# Shaping a nanobody against a bacterial HIT domain protein

A phenylalanine on a loop marks this site on the target, a bacterial HIT domain-containing protein. Four side chains from the starting nanobody's CDR1 and CDR2 loops gather around it, while CDR1 also reaches a charged helix and CDR3 follows the target loop's backbone.

Target sequence: MASIFTRIMQGEIPGHFVHDDDQCVVIMTIQPMKPGHVLVIPREEVDHWDDLPEPLYQHLMAVSRRMAKAIKRAFPCQRVGMLIVGLEVPHVHVHLTPLDAMSDIQVENLPMADSADLAAAAETLRAALD

Starting nanobody: EVQLVESGGGLVQPGGSLRLSCAASGINFRYYWMSWVRQAPGKGLEWVATINFLDGSTDYVDSVKGRFTISRDNAKKSLYLQMNSLRAEDTAVYYCAASAGGVTPDNLEFLYRGQGTLVTVSS

Folding the sequences together gives this model.
Amino acid sequence: MASIFTRIMQGEIPGHFVHDDDQCVVIMTIQPMKPGHVLVIPREEVDHWDDLPEPLYQHLMAVSRRMAKAIKRAFPCQRVGMLIVGLEVPHVHVHLTPLDAMSDIQVENLPMADSADLAAAAETLRAALD
Amino acid sequence: EVQLVESGGGLVQPGGSLRLSCAASGINFRYYWMSWVRQAPGKGLEWVATINFLDGSTDYVDSVKGRFTISRDNAKKSLYLQMNSLRAEDTAVYYCAASAGGVTPDNLEFLYRGQGTLVTVSS
Repeated sequence: MASIFTRIMQGEIPGHFVHDDDQCVVIMTIQPMKPGHVLVIPREEVDHWDDLPEPLYQHLMAVSRRMAKAIKRAFPCQRVGMLIVGLEVPHVHVHLTPLDAMSDIQVENLPMADSADLAAAAETLRAALD
Repeated sequence: EVQLVESGGGLVQPGGSLRLSCAASGINFRYYWMSWVRQAPGKGLEWVATINFLDGSTDYVDSVKGRFTISRDNAKKSLYLQMNSLRAEDTAVYYCAASAGGVTPDNLEFLYRGQGTLVTVSS
């Protein structure tokens, strides 16, 4: 059974894409910790991030670094946090989010963002990419 | 501000062909599923075709399969619909639409939709 992220890539579930290449995509999360929170997701379904093939792992980190710079340009913040969890969806996804306080780090029960706000945030991030 | 502007509509005889175009501005066109939808006189909105931005795959309503072809040119920020073997029942206002995901007859949710272009198929 395809993961929720694969279904988003197939168009079965809506997603707001910021980046795509042969190996991965970047989308806005529908339940952001802060405005500008994105997910970096390999096209290949790998369950545990420490099982990623080396070239894919390196690519995801490179994209994550580029994206963090774009987030800082588009969404003023003290830091861009980076987190991999994987307890709910067995498909690697790297969280990148603006952070200003430890209390911003919340991984459960976050409200759903409005689709129009996500579309606008995605456009802002695309404009901020090198 | 987002604009989708359709063109290429007109009057054509049954069996004829038309090519519709849609010019997009104000969005990064490359990152949207693009669709054509239509509204026949006195009827509701009907999904016609969609093209996936990630892999370029296409899907069509059964009534137009084999006759219509959807395509896109990301460099020109343009969406196209080649319509061949036109029939009277294809008469409608055709709209260009952008969405965050795929579209089917059961789910017509769009972020943006254009003003439409009229296609009339009659003798």

Every structure and binding change here is computed rather than measured. Numbering runs sequentially along each chain, with no antibody scheme. Each step makes its swaps in the reference, the best design so far.

## Step 1: Gly102→Asn

In the binder's CDR3, Gly102 forms a backbone-to-backbone hydrogen bond with target Gly11. Is the Asn variant expected to retain less affinity than the starting design?

Prediction: No, it holds more, and becomes the reference.

Asn102 keeps that bond, rests against Gly11 and adds a hydrogen bond to the backbone of target Gln10. This second tie to the loop probably helps.

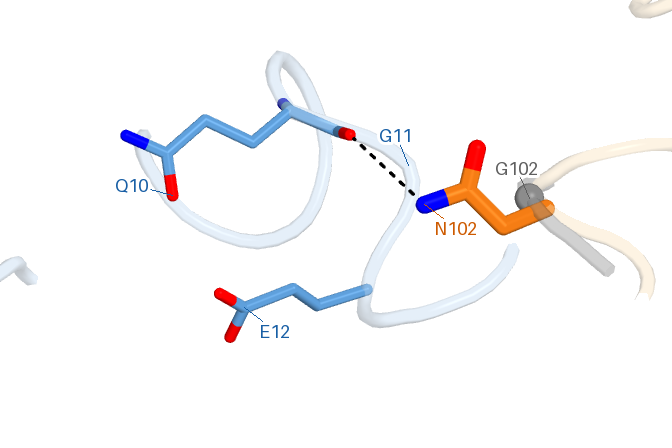
Gly102→Asn, with the old residue in gray, the new side chain in orange and target Gln10, Gly11 and Glu12 in blue. In every panel, a dashed line is a polar contact in that particular model; the text follows the consensus of the predictions, so the two can differ.

## Step 2: Asn28→Tyr

Asn28 in CDR1 lies against target Arg126 and makes a backbone hydrogen bond to target Glu123. Is Tyr bad news for modelled binding?

Prediction: Yes, binding suffers, and the reference stays.

Tyr28 keeps both contacts and reaches target Ala127, but binder Asn102 loses its bond to Gln10. That distant loss may outweigh the added packing.

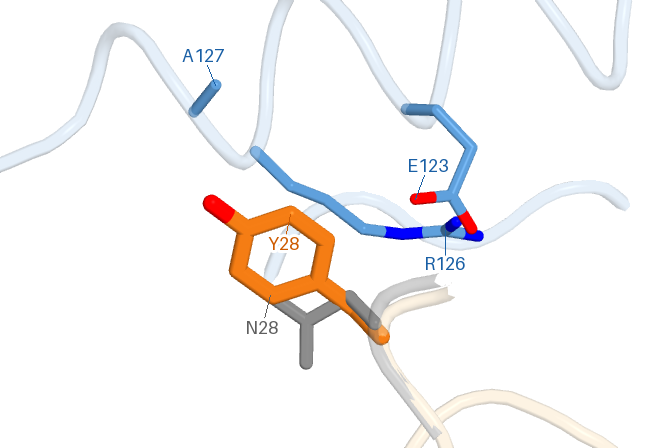
Asn28→Tyr beside target Glu123, Arg126 and Ala127.

## Step 3: Asn28→Arg

The same Asn28, next to target Glu123 and Arg126, now becomes long and positively charged. Is Arg predicted to be deleterious to binding?

Prediction: No; it is advantageous, and Arg28 joins Asn102 in the reference.

Arg28 retains the backbone bond, stretches along target Glu123, Arg126 and Ala127, and forms a salt bridge with Asp130. Binder Tyr31 also gains a hydrogen bond to the backbone of target Val18. Since Tyr28 reaches Ala127 too, the charge pair is the likelier source of the gain.

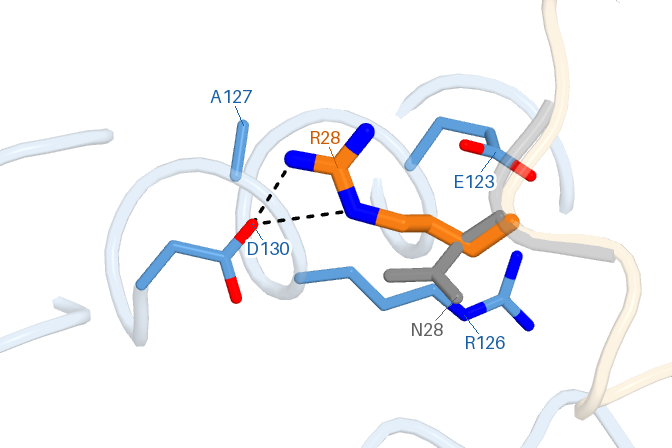
Asn28→Arg with target Glu123, Arg126, Ala127 and Asp130.

## Step 4: Tyr31→Trp

Besides its bond to Val18, Tyr31 in CDR1 nestles among target Phe17, Val18, His19 and Arg126. Would Trp make predicted binding worse or better?

Prediction: Far worse, so the reference keeps Tyr31.

No reliable bound arrangement emerges. Trp is larger and lacks the hydroxyl, and may fit poorly with the rest of this interface unchanged.

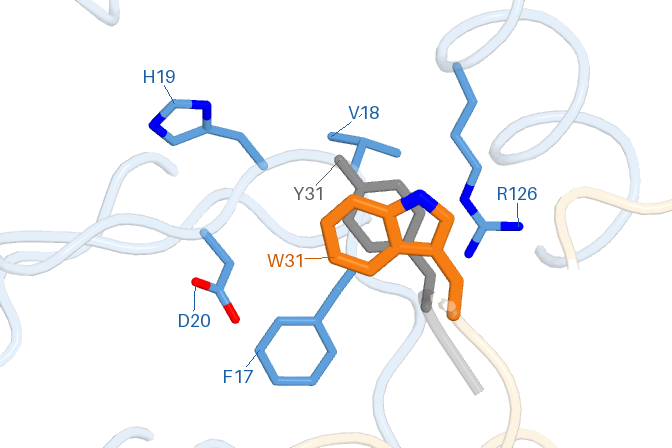
Tyr31→Trp among target Phe17, Val18, His19, Asp20 and Arg126.

## Step 5: Asn102→Pro

Asn102 ties CDR3 to the backbone of target Gln10 and Gly11. Is the Pro variant expected to retain less affinity than the reference?

Prediction: Yes, much less, and the reference is unchanged.

Pro102, which cannot donate hydrogen bonds, loses both ties and meets target Glu12, Ile13 and Pro14 instead. Binder Tyr32 gains packing against target Glu123, but binder Tyr31 loses its Val18 bond, Trp33 leaves target Phe17 and Leu54 leaves target Met9. In this setting, the new packing seems too little compensation.

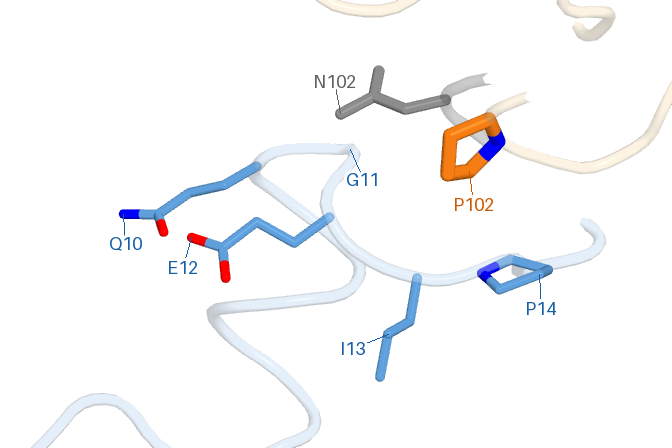
Asn102→Pro along target Gln10 through Pro14.

## Step 6: Arg28→Val + Asn52→Val + Leu54→Ile

Binder Arg28 pairs with target Asp130. In CDR2, Asn52 hydrogen-bonds to the backbone of target Gln10, and Leu54 sits against target Met9, Phe17 and Asp20. Is this trio bad news for modelled binding?

Prediction: Yes, binding suffers, and the set is dropped.

Val28 keeps the Glu123 bond and Arg126 contact but loses the salt bridge. Val52 finds no lasting partner, and Ile54 only grazes target Met9, Phe17 and Arg43. The blame cannot be pinned on one swap.

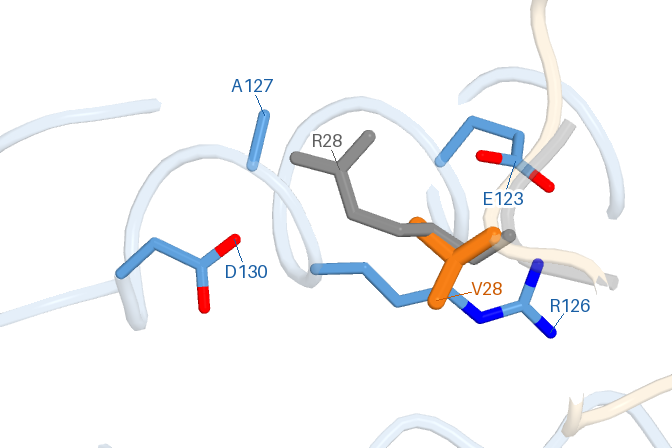
Arg28→Val with target Glu123, Arg126, Ala127 and Asp130.

## Step 7: Ile27→Lys

Ile27 in CDR1 leans on target Glu123. Is Lys predicted to be deleterious to binding?

Prediction: Yes, severely so. Ile27 stays.

The variant cannot be placed with confidence. Although Lys could in principle pair with glutamate, the branched, nonpolar Ile may be needed to support CDR1's shape.

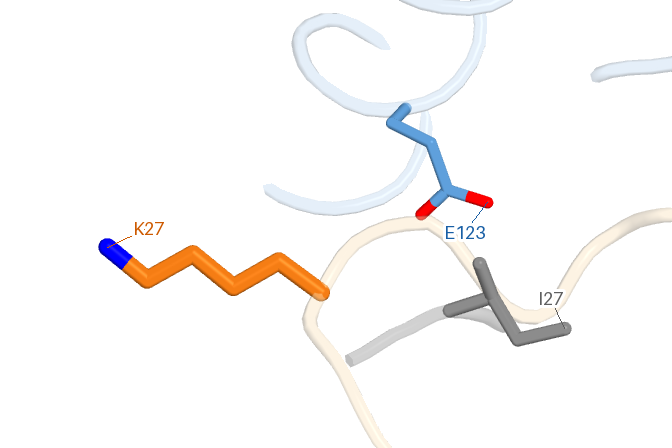
Ile27→Lys laid onto the earlier design's pose, near target Glu123.

## Step 8: Asn102→Ala

Binder Asn102, bonded to target Gln10 and Gly11, has its side chain trimmed to a methyl group. Would that make predicted binding worse or better?

Prediction: Much worse, so the swap is discarded.

Ala102 preserves the Gly11 contacts but loses the Gln10 bond. Binder Trp33 trades target Phe17 for Gln10, and binder Leu111 leaves target His16. The amide plausibly helps seat the surrounding interface.

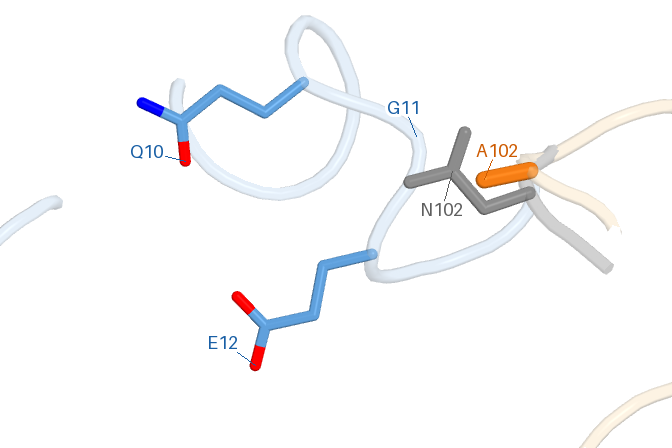
Asn102→Ala beside target Gln10, Gly11 and Glu12.

## Step 9: Arg28→Asn + Trp33→Phe + Asn102→Ala

In CDR1, Arg28 bridges to target Asp130 and Trp33 touches target Gly11 and Phe17, while Asn102 in CDR3 holds Gln10 and Gly11. Is this variant expected to retain less affinity than the reference?

Prediction: Yes, far less. None of these swaps is kept.

There is no dependable complex to inspect. Earlier steps disfavor both Asn28 and Ala102, so the effect of Phe33 remains unknown.

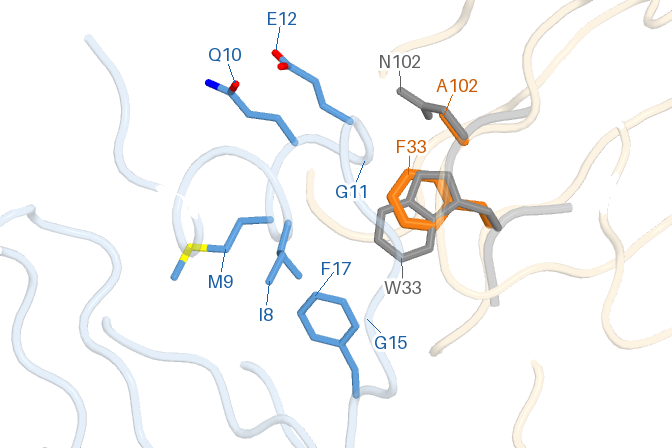
Trp33→Phe + Asn102→Ala with target Ile8 through Glu12, Gly15 and Phe17.

## Step 10: Leu54→Ile

Leu54, CDR2's contact with target Met9, Phe17 and Asp20, now changes alone. Is its isomer bad news for modelled binding?

Prediction: Yes, binding suffers badly, and the reference stands.

The binder's placement becomes uncertain. Ile branches closer to the backbone, which may be awkward in these surroundings, though contacts do not explain why step 6 suffers less.

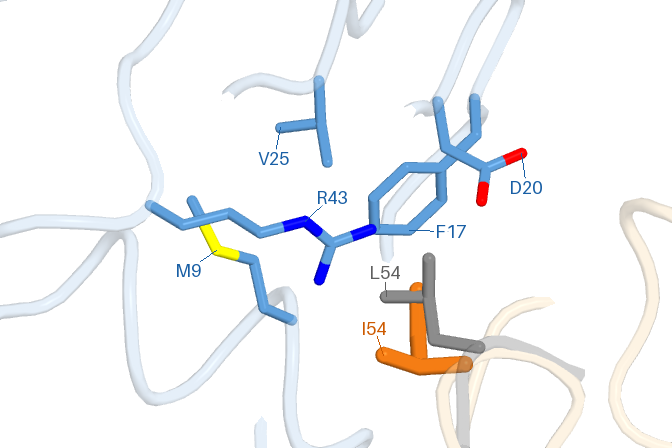
Leu54→Ile with target Met9, Phe17, Asp20, Val25 and Arg43.

## Step 11: Asn52→Phe

Asn52 in CDR2 offers a hydrogen bond to the backbone of target Gln10. Is Phe predicted to be deleterious to binding?

Prediction: Yes, highly deleterious. Asn52 remains.

No trustworthy structure results. A phenyl ring cannot supply that bond and may crowd the target loop.

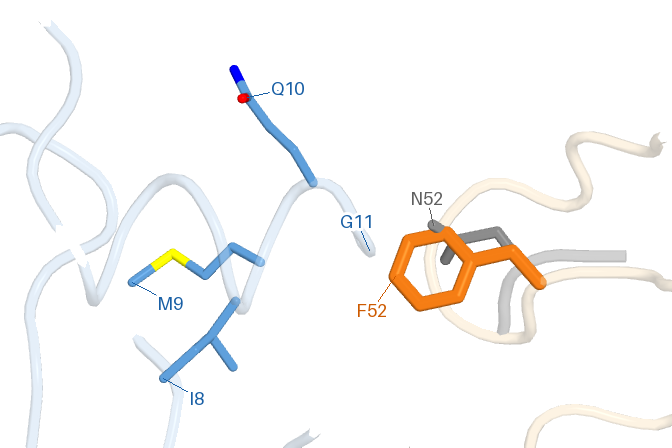
Asn52→Phe beside target Ile8, Met9, Gln10 and Gly11.

## Step 12: Leu111→Phe

Leu111 in CDR3 fits against target His16 and Ala119. Would Phe make predicted binding worse or better?

Prediction: Far worse, so Leu111 is retained.

The new contacts are too uncertain to read. Perhaps a broad, rigid ring cannot use the space that suits leucine.

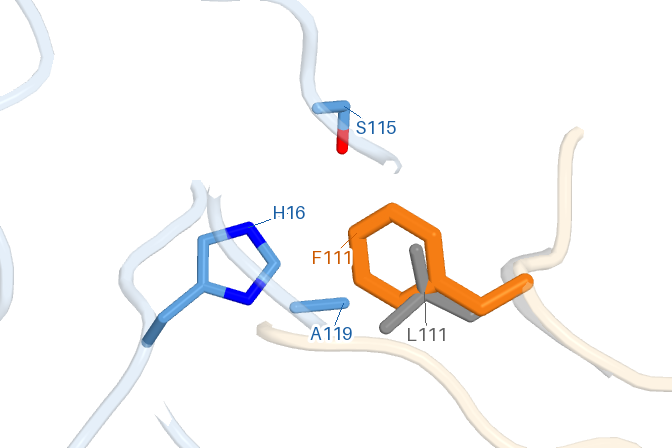
Leu111→Phe laid onto the earlier design's pose, with target His16, Ser115 and Ala119.

## Step 13: Tyr31→Trp + Leu54→Ile + Asn102→Pro

Each binder CDR takes one swap. Tyr31 contacts target Phe17, Val18, His19 and Arg126; Leu54 meets target Met9, Phe17 and Asp20; Asn102 bonds to target Gln10 and Gly11. Is the combination expected to retain less affinity than the reference?

Prediction: No, it holds more. All three swaps enter the reference, although each alone fares far worse.

Trp31 loses the Val18 bond but extends its packing to target Asp20. Ile54 merely brushes target Ile8 through Gly11, and Pro102 exchanges hydrogen bonds for packing against target Glu12 and Ile13. Binder Tyr32 settles against target Glu123, while binder Trp33, Ala100 and Leu111 release target Phe17, Pro14 and His16, respectively.

Together the swaps may permit a shifted fit that none supports alone, but the contacts do not fully explain the reversal.

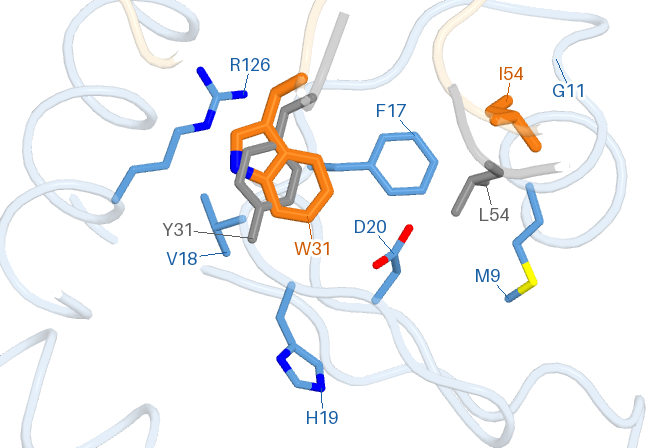
Tyr31→Trp + Leu54→Ile with target Met9, Gly11, Phe17 through Asp20, and Arg126.

## Step 14: Ala100→Val

Ala100 in CDR3 touches target His16 and shares a backbone hydrogen bond with target Gly15. Is Val bad news for modelled binding?

Prediction: Yes, binding suffers greatly. Ala100 stays.

The variant finds no convincing position. Where two backbones approach so closely, extra methyl groups probably lack room.

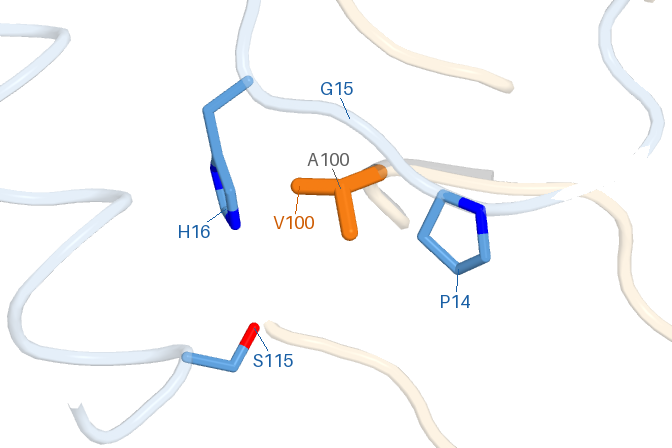
Ala100→Val laid onto the earlier design's pose, with target Pro14, Gly15, His16 and Ser115.

## Step 15: Leu111→His

Binder Leu111 now rests on Ser115 and Ala119 of the target helix. Is His predicted to be deleterious to binding?

Prediction: Yes, strongly, and the swap is rejected.

The complex is again uncertain. Both a polar and a nonpolar ring fare badly here, suggesting that shape matters.

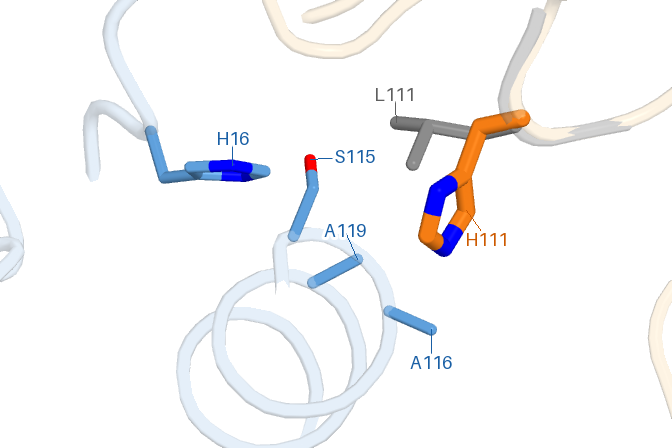
Leu111→His laid onto the earlier design's pose, near target His16, Ser115, Ala116 and Ala119.

## Asn28→Arg + Tyr31→Trp + Leu54→Ile + Gly102→Pro

The best design overall comes from step 13 and differs from the start by these four swaps. Its predicted binding is far better than the start's, and its interface is modelled with moderate confidence.

Final nanobody: EVQLVESGGGLVQPGGSLRLSCAASGIRFRWYWMSWVRQAPGKGLEWVATINFIDGSTDYVDSVKGRFTISRDNAKKSLYLQMNSLRAEDTAVYYCAASAGPVTPDNLEFLYRGQGTLVTVSS

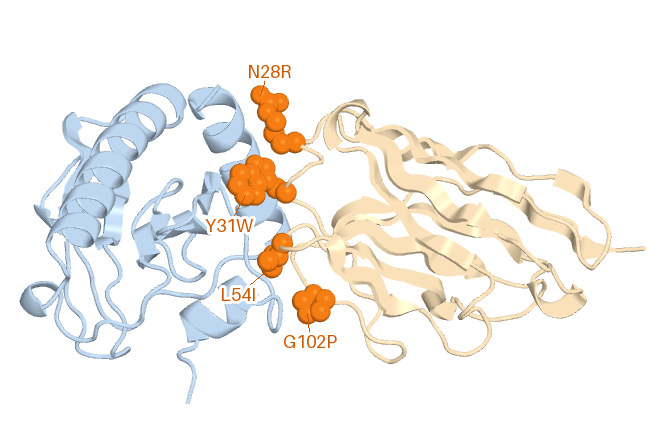
The whole final complex, with the target pale blue, the binder pale orange and side chains that differ from the start as orange spheres.

## What this target wants

The predictions favor aromatic cover for target Phe17, supplied by binder Trp31 and Phe53, with Trp33 against target Gly11. They also favor positive charges, with binder Arg28 pairing with target Asp130. Binder Arg30 similarly pairs with target Asp20, and Tyr32 hydrogen-bonds to target Glu123 and Arg126, though Arg30, Tyr32 and Phe53 are never varied.

Elsewhere on the binder, they favor aliphatic Ile27 and Leu111 against the helix, a small Ala100 by the loop backbone and a compact, polar Asn52. They argue against Tyr at 28, Lys at 27, Val at 100, Ala at 102, Phe at 52 and rings at 111.

Binder positions 31, 54 and 102 are best treated as a set. The predictions prefer Trp, Ile and Pro together over Tyr, Leu and Asn, yet heavily penalize any one of those swaps alone.